# Editing a minibinder against a four helix bundle protein

The target is a four helix bundle protein from Candidatus Kuenenbacteria.

Target sequence, possibly one domain of the protein: MDYQNNTRNPEDLYARIKKFVVEVIRLVEKLPHDTIGYRIGGQLVDSSGSIGANYAEAQSSRSKKEFGAICGIALKESKETLFWLEIIKDSNIVNENLDSLIDECQQLSKILAKIIINCYQNQK

Starting binder sequence: DSELSDEDKELLKGGQELLKMAQKLEEEEEDDDEDEDDAEERREMAEMLKAIAYVIMDILKDAQ

Computed backbone of the complex, before any changes:
Amino acid sequence: MDYQNNTRNPEDLYARIKKFVVEVIRLVEKLPHDTIGYRIGGQLVDSSGSIGANYAEAQSSRSKKEFGAICGIALKESKETLFWLEIIKDSNIVNENLDSLIDECQQLSKILAKIIINCYQNQK
Amino acid sequence: DSELSDEDKELLKGGQELLKMAQKLEEEEEDDDEDEDDAEERREMAEMLKAIAYVIMDILKDAQ
Repeated sequence: MDYQNNTRNPEDLYARIKKFVVEVIRLVEKLPHDTIGYRIGGQLVDSSGSIGANYAEAQSSRSKKEFGAICGIALKESKETLFWLEIIKDSNIVNENLDSLIDECQQLSKILAKIIINCYQNQK
Repeated sequence: DSELSDEDKELLKGGQELLKMAQKLEEEEEDDDEDEDDAEERREMAEMLKAIAYVIMDILKDAQ
């Protein structure tokens, strides 16, 4: 898939991020209803939701540099989201295959990275 | 050698360019006629670009 096709229409990427966050919520509902599941779930909802919240905030930017900076925050949140997804997978605390969700998180991270690089390329 | 795709190689190169931009901003002389607000903005930009570059490189390292 081409990164640029998914990043040229902000509403398309935003919708894709929201769909990802909903899928994260579905995973969190399957976590153990105990202290570990609640704490990991809370972190995961916070970080994945922040991807979308920061991307939405970036749409109000007044410059490419500002847009890139706020997208940088979203990128950092996607890295934290990936970390928690990998922890869930490696700890086997759910009976779910997470490869598809992990792959989507990685794809979103790469899309955000490309957006940020494009914001700073060709500057003098 | 890396198993990165051509697109991932371009992302890695882009992240390295951001790091070089940040390093240039840090090496610029601060004792010219630059006022304190502009100097602080330049330092903040450099820190942000470094943070973004390192996250990009980590993402590509983890994708292998």

All structures and outcomes here were computed by modelling and comparing complexes, and none was measured.

1. The first step changed the binder's Leu49 to Glu and Ile56 to Val, both in its second helix. Leu49 had rested against the target's Tyr120, and Ile56 against its Ala113 and Ile117. The variant came out far behind in the prediction, so the starting design remained the reference, the best design so far. The model could not place the variant reliably. A charge beside an aromatic ring may have spoiled the packing, though the shorter valine could also have contributed.

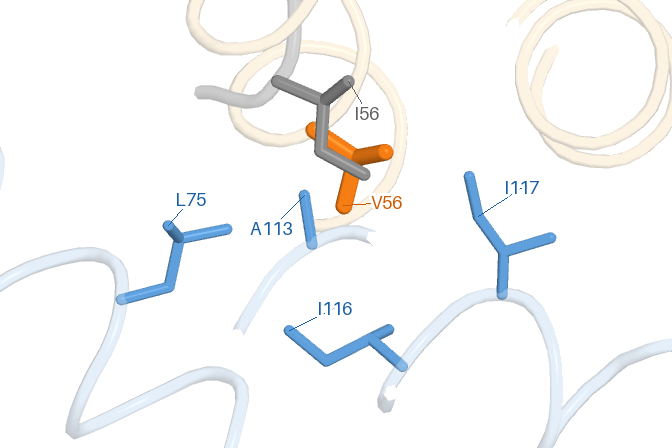
Ile56 to Val near target Leu75, Ala113, Ile116 and Ile117, with the old side chain gray, the new one orange and target residues blue. These views use one predicted model apiece and draw its polar contacts as dashes; the description keeps to bonds found in a majority of the models.

2. Ile56 to Pro was paired with Leu60 to Ile, a turn further along the second helix. Ile56 had lain against target Ala113 and Ile117, while Leu60 only grazed target Lys110. This was a much poorer predicted binder, with no dependable position on the target. Proline lacks the backbone hydrogen that holds helical turns together, making it the likelier cause.

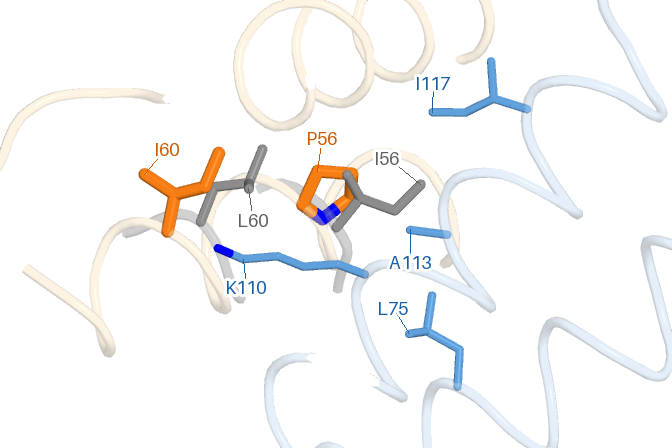
Ile56 to Pro and Leu60 to Ile, overlaid on the reference pose, with target Leu75, Lys110, Ala113 and Ile117.

3. Next came Gly14 to Ser in the first helix and Asp58 to Ile in the second. Gly14 had brushed the target's Ile117, and Asp58 had leaned on its Lys79. By the model, the variant was far less likely to bind, and its placement was uncertain. Serine may have crowded a tight spot, or isoleucine may have removed a useful negative charge beside the lysine.

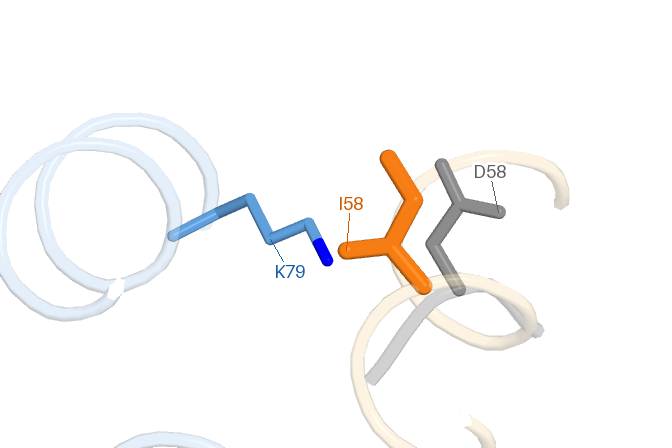
Asp58 to Ile, overlaid on the reference pose, beside target Lys79.

4. This step combined Leu11 to Lys, Met45 to Glu, Leu49 to Ile and Ile52 to Tyr. On the target, Leu11 of the first helix had touched Lys110, Ala113 and Lys114. From the second helix, Met45 had met target Lys65, Leu49 target Tyr120, and Ile52 target Gly72 and Ile116. The modelled interface deteriorated sharply, leaving no trustworthy contacts to read. Plausible causes included a positive charge between the target's lysines and a bulky ring where the helices approached closely.

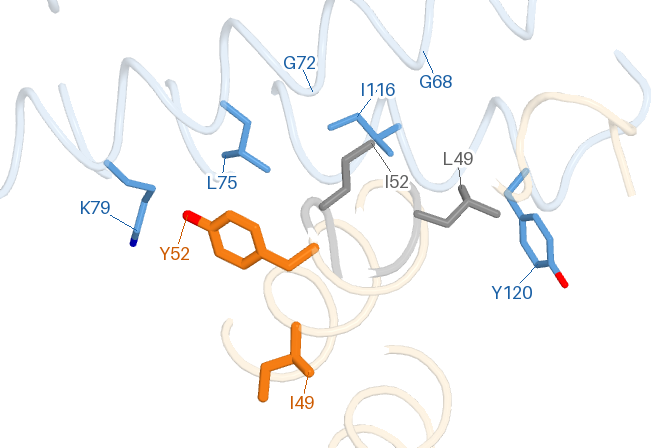
Ile52 to Tyr and Leu49 to Ile, with target Gly68, Gly72, Leu75, Lys79, Ile116 and Tyr120.

5. Met57 to Phe altered a second-helix residue that had no consistent contact with the target. The variant came out ahead in the prediction and became the reference. Phe57 made no lasting contact either, so the contacts did not explain the gain. The ring may have firmed up the binder's own packing.

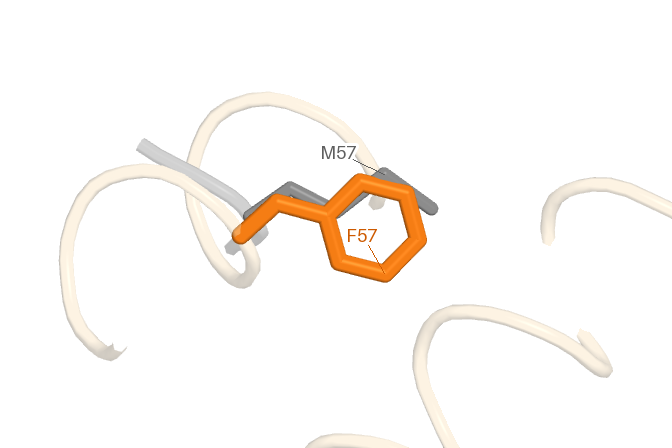
Met57 to Phe, with no target residue near enough to draw.

6. Met48 to Phe put a ring in the second helix, where methionine had touched the target's Ala69 and Tyr120. The prediction was essentially unchanged, and the edit was not kept. Phe48 met the same partners, suggesting that this patch accepted either a flexible or an aromatic hydrophobic side chain.

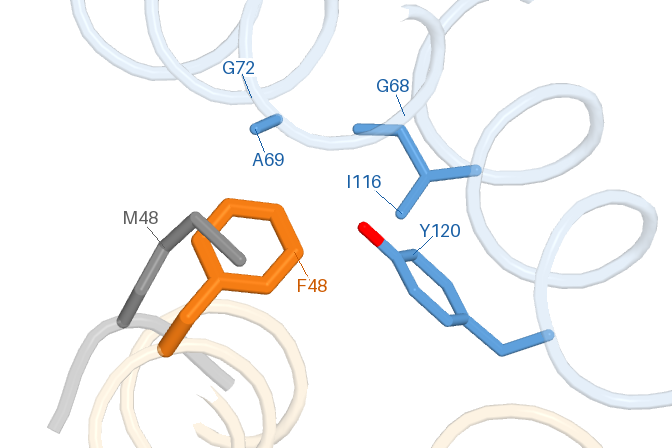
Met48 to Phe among target Gly68, Ala69, Gly72, Ile116 and Tyr120.

7. Val55 to Ile added a carbon to a second-helix side chain lying against target Leu75 and Lys79. The variant finished about level with the reference, which stayed in place. Ile55 also reached target Lys76. Lysine's hydrocarbon stem can support this kind of packing, but the wider contact brought no clear predicted benefit.

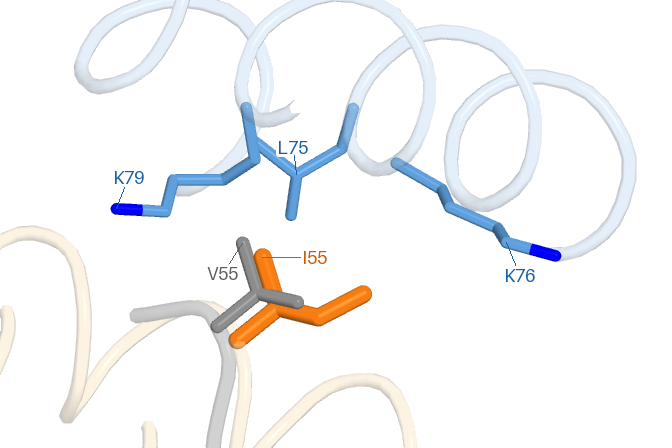
Val55 to Ile beside target Leu75, Lys76 and Lys79.

8. Met48 to Phe and Val55 to Ile returned alongside Gly15 to Ala and Lys61 to Ala. Met48 had touched target Ala69 and Tyr120, and Val55 target Leu75 and Lys79. Gly15, in the first helix, had skimmed target Ile117, while Lys61, in the second, had no regular target partner. The modelled interface improved, and all four edits were carried forward. Phe48 added target Gly72, Ile55 added target Lys76, and the unedited Ile52 reached target Leu75. The alanines gained no contacts but may have stabilized the helices. Since the other edits had each been neutral alone, the gain could have come from the alanines or from the combination.

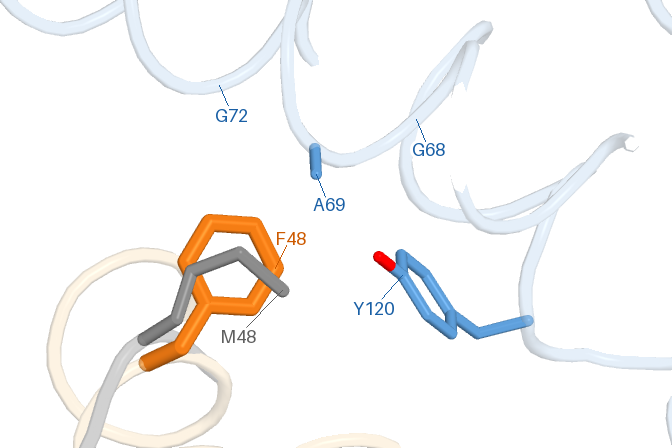
Met48 to Phe with target Gly68, Ala69, Gly72 and Tyr120.

9. Ala15 to Pro revisited the first helix, where alanine made only glancing contact with target Ile117. The edit was expected to hurt badly and was dropped. No reliable arrangement of the complex emerged. Both glycine and alanine had been accommodated here, so distortion of the helix by proline was a likelier explanation than the loss of so faint a contact.

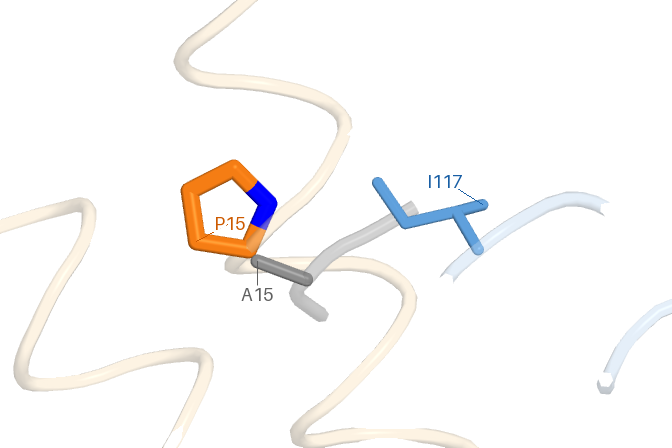
Ala15 to Pro near target Ile117.

10. Near the end of the second helix, Ile59 to Leu came with Ala63 to Ser. Ile59 had sat against the target's Ser109 and Lys110, and Ala63 had just reached that same lysine. The result was a better predicted binder and the new reference. Leu59 kept only the Ser109 contact, while Ser63 formed a hydrogen bond to Lys110. That bond or leucine's greater preference for helices might have helped, but this step did not separate them.

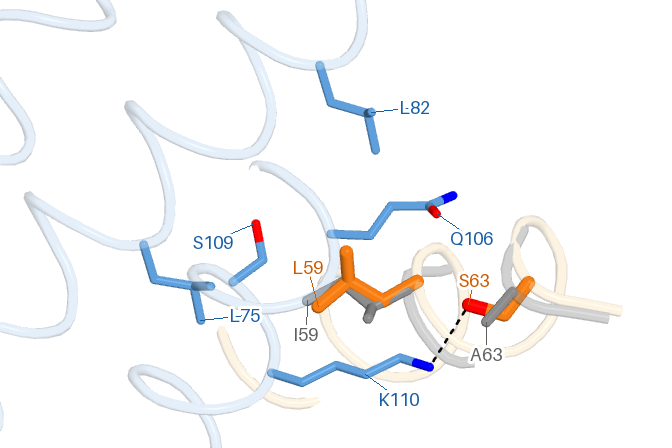
Ile59 to Leu and Ala63 to Ser, with target Leu75, Leu82, Gln106, Ser109 and Lys110.

11. Glu10 to Asp and Gln23 to Lys changed first-helix residues that had no persistent contact with the target. The prediction hardly moved, and neither edit was retained. The new side chains also stayed out of the interface, which probably explained the tolerance. Elsewhere, the binder's Asp58 stopped packing against target Lys79, at no evident cost.

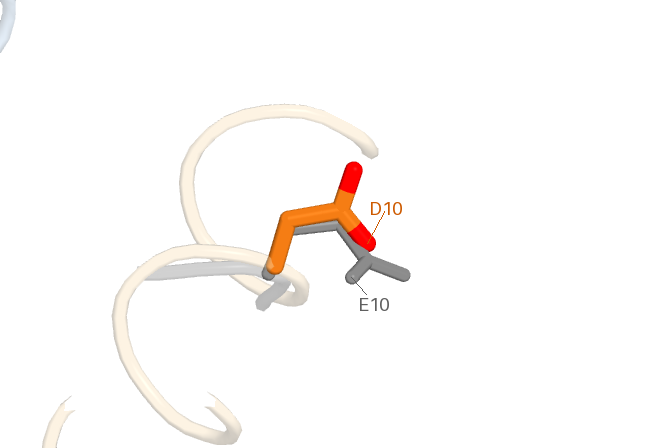
Glu10 to Asp, with no target residue close enough to show.

12. Leu11 to Thr, Met21 to Phe, Leu49 to Met and Asp58 to Glu were tried together. Leu11 had spanned target Lys110, Ala113 and Lys114, Met21 and Leu49 had both touched target Tyr120, and Asp58 had packed against target Lys79 and formed a salt bridge with it. The variant fell far behind in the prediction. Thr11 held only Lys114 and Phe21 lost Tyr120, while Met49 kept its contact and Glu58 the salt bridge. Lost hydrophobic packing from the first helix was a likely cause, apparently outweighing new contacts from binder Glu7, Asp8 and Leu59 to the target's lysines.

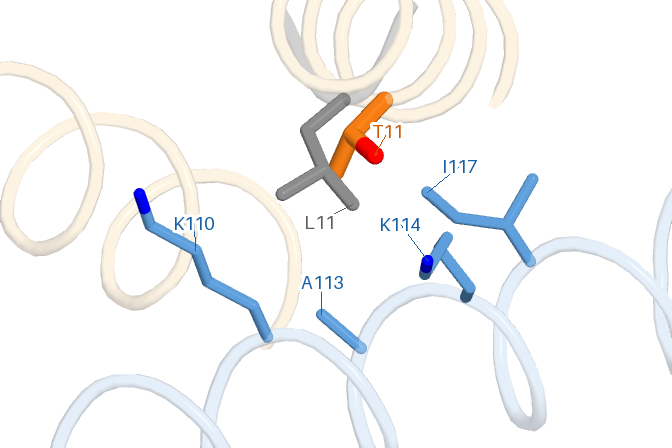
Leu11 to Thr beside target Lys110, Ala113, Lys114 and Ile117.

13. Asp8 to Phe replaced a first-helix residue salt-bridged to target Lys110, and Met45 to Gln replaced one lying against target Lys65 and Tyr120. By the model, binding was about as likely as before, and the reference stood. Phe8 had no stable partner, while Gln45 hydrogen-bonded to Tyr120. Binder Glu7 and Glu10 took over from Leu11 against target Lys114, and Met21 reached target Gln123. The salt bridge seemed dispensable, although these gains may have masked its loss.

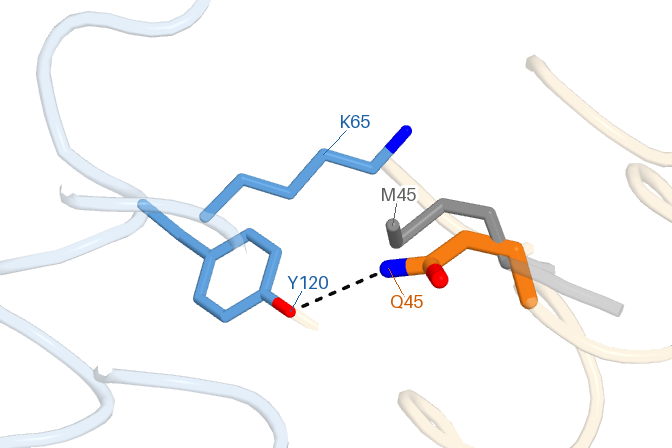
Met45 to Gln with target Lys65 and Tyr120.

14. Leu18 to Val in the first helix accompanied Ile55 to Arg in the second. Leu18 had been touching the target's Ile117, and Ile55 its Leu75, Lys76 and Lys79. The pair was expected to hurt greatly, and the model found no convincing way to seat the binder. Arginine may have been repelled by the lysines, and valine may have been too short to reach Ile117.

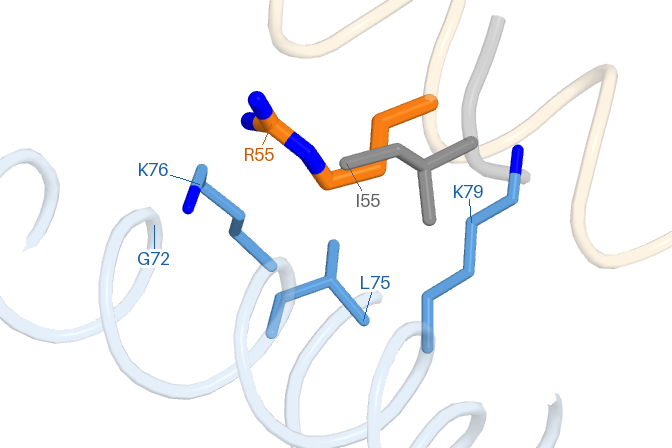
Ile55 to Arg near target Gly72, Leu75, Lys76 and Lys79.

15. The edits here were Leu11 to Phe, Glu17 to Asp, Leu18 to Met and Leu59 to Phe. Leu11 had covered target Lys110, Ala113 and Lys114, Glu17 had hydrogen-bonded to target Gln121, and Leu18 and Leu59 had met target Ile117 and Ser109, respectively. A much poorer predicted binder resulted. Yet Phe11 kept its partners, Met18 added target Ile116 and Tyr120, and Phe59 added Lys110. The shorter Asp17 lost the hydrogen bond, and binder Asp8 lost its salt bridge. Those losses or an awkward fit of the rings may have mattered more than the broader packing.

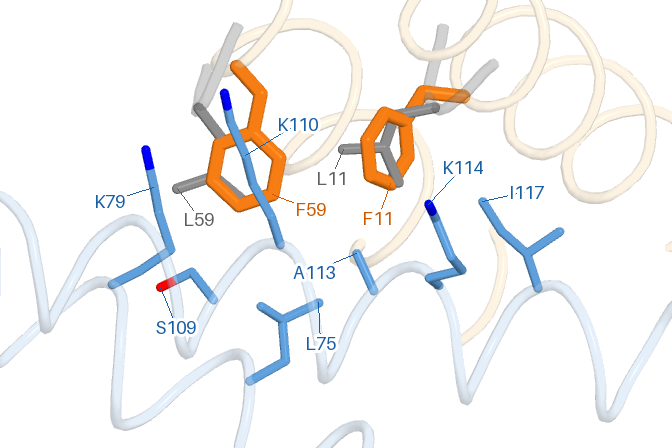
Leu11 to Phe and Leu59 to Phe, with target residues including Ser109, Lys110, Ala113 and Lys114.

16. Leu11 to Asp was joined by Ile52 to His. Leu11 had rested on target Lys110, Ala113 and Lys114, and Ile52 on target Gly72, Leu75 and Ile116. The model judged the variant far less likely to bind and gave it no secure placement. Although aspartate could in principle pair with lysine, both edits put polar groups where hydrophobic side chains had packed, which probably disrupted the fit.

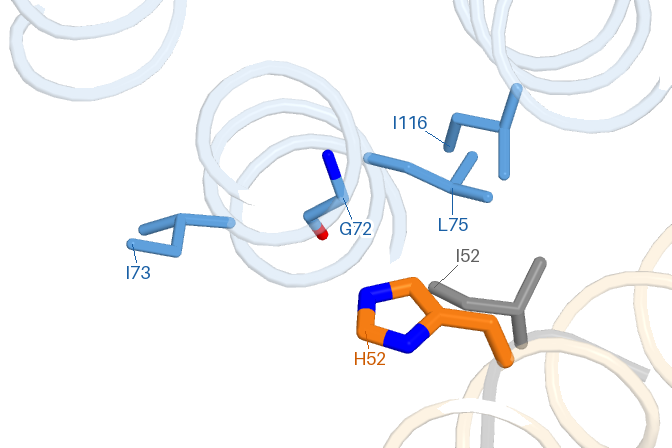
Ile52 to His among target Gly72, Ile73, Leu75 and Ile116.

17. Ile56 to Val reappeared, now with Ser63 to Ala. Ile56 had contacted target Ala113 and Ile117, and Ser63 had hydrogen-bonded to target Lys110. The prediction was roughly a tie, so the reference was kept. Val56 merely grazed Ala113, and Ala63 lost the bond. Binder Phe48 gained target Ile116 and Leu59 gained Lys110, while Ile52 lost target Gly72. This tolerance pointed to Glu49 as the main problem in step 1 and suggested that the serine's bond was not essential.

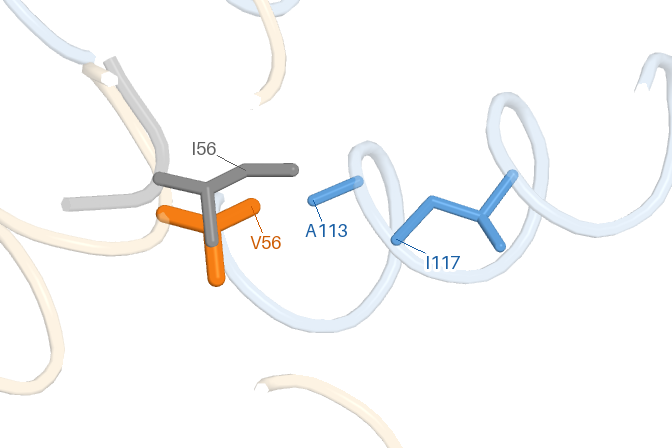
Ile56 to Val beside target Ala113 and Ile117.

18. Glu17 to Arg, Leu18 to Ile, Met45 to Trp and Ile55 to Thr spanned both helices. Glu17 had hydrogen-bonded to target Gln121, Leu18 had touched target Ile117, Met45 target Lys65 and Tyr120, and Ile55 target Leu75, Lys76 and Lys79. The modelled interface deteriorated severely. Ile18 and Trp45 kept their partners, but Arg17 scarcely reached Gln121, Thr55 held only Leu75, and binder Ile52 lost touch with that leucine. Thinner packing around the polar threonine and the missing hydrogen bond were both plausible causes.

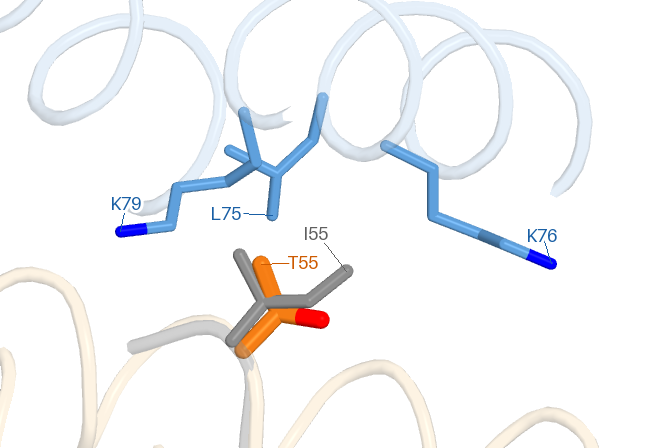
Ile55 to Thr with target Leu75, Lys76 and Lys79.

The best design overall was the reference from step 10, which came out far ahead of the start in the prediction and had a confidently modelled interface. It carried Gly15 to Ala, Met48 to Phe, Val55 to Ile, Met57 to Phe, Ile59 to Leu, Lys61 to Ala and Ala63 to Ser.

Final binder sequence: DSELSDEDKELLKGAQELLKMAQKLEEEEEDDDEDEDDAEERREMAEFLKAIAYIIFDLLADSQ

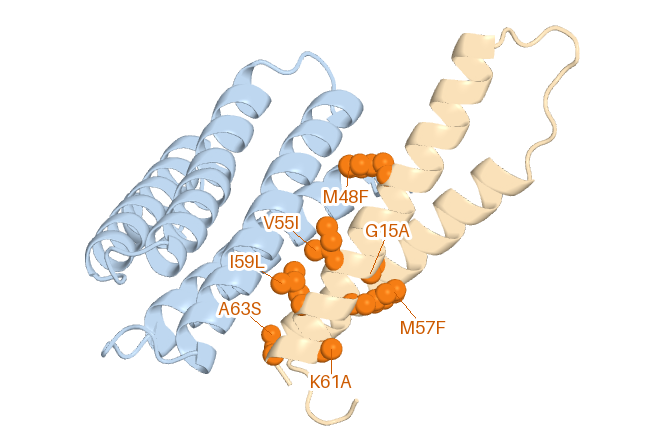
The final complex, with the target pale blue, the binder pale orange and side chains that differ from the start as orange spheres.

Against this target, the predictions favor a hydrophobic face spread over two intact helices. On the binder's first helix, Leu11 meets target Ala113 and the neighbouring lysines, Leu18 meets target Ile117, and Met21 meets target Tyr120. On the second, Met or Phe at 48 and Leu49 also surround Tyr120, Ile52 fits against target Gly72, Leu75 and Ile116, and Ile or Val suits positions 55 and 56. Phe57, outside the interface, was the only edit expected to help on its own. Ala15, Ala61, Leu59 and Ser63 arrived in favorable combinations.

Around that face, the favored design places acidic Glu41, Asp58 and Asp8 opposite target Lys65, Lys79 and Lys110, though Asp8 appears replaceable. Its Glu17 hydrogen-bonds to target Gln121, and position 45 accepts Met or Gln.

The predictions argue against proline within either helix. With less certainty, because these edits came in groups, they also disfavor charged or polar side chains at binder positions 11, 49, 52 and 55, and bulky rings at 11, 21, 52 and 59.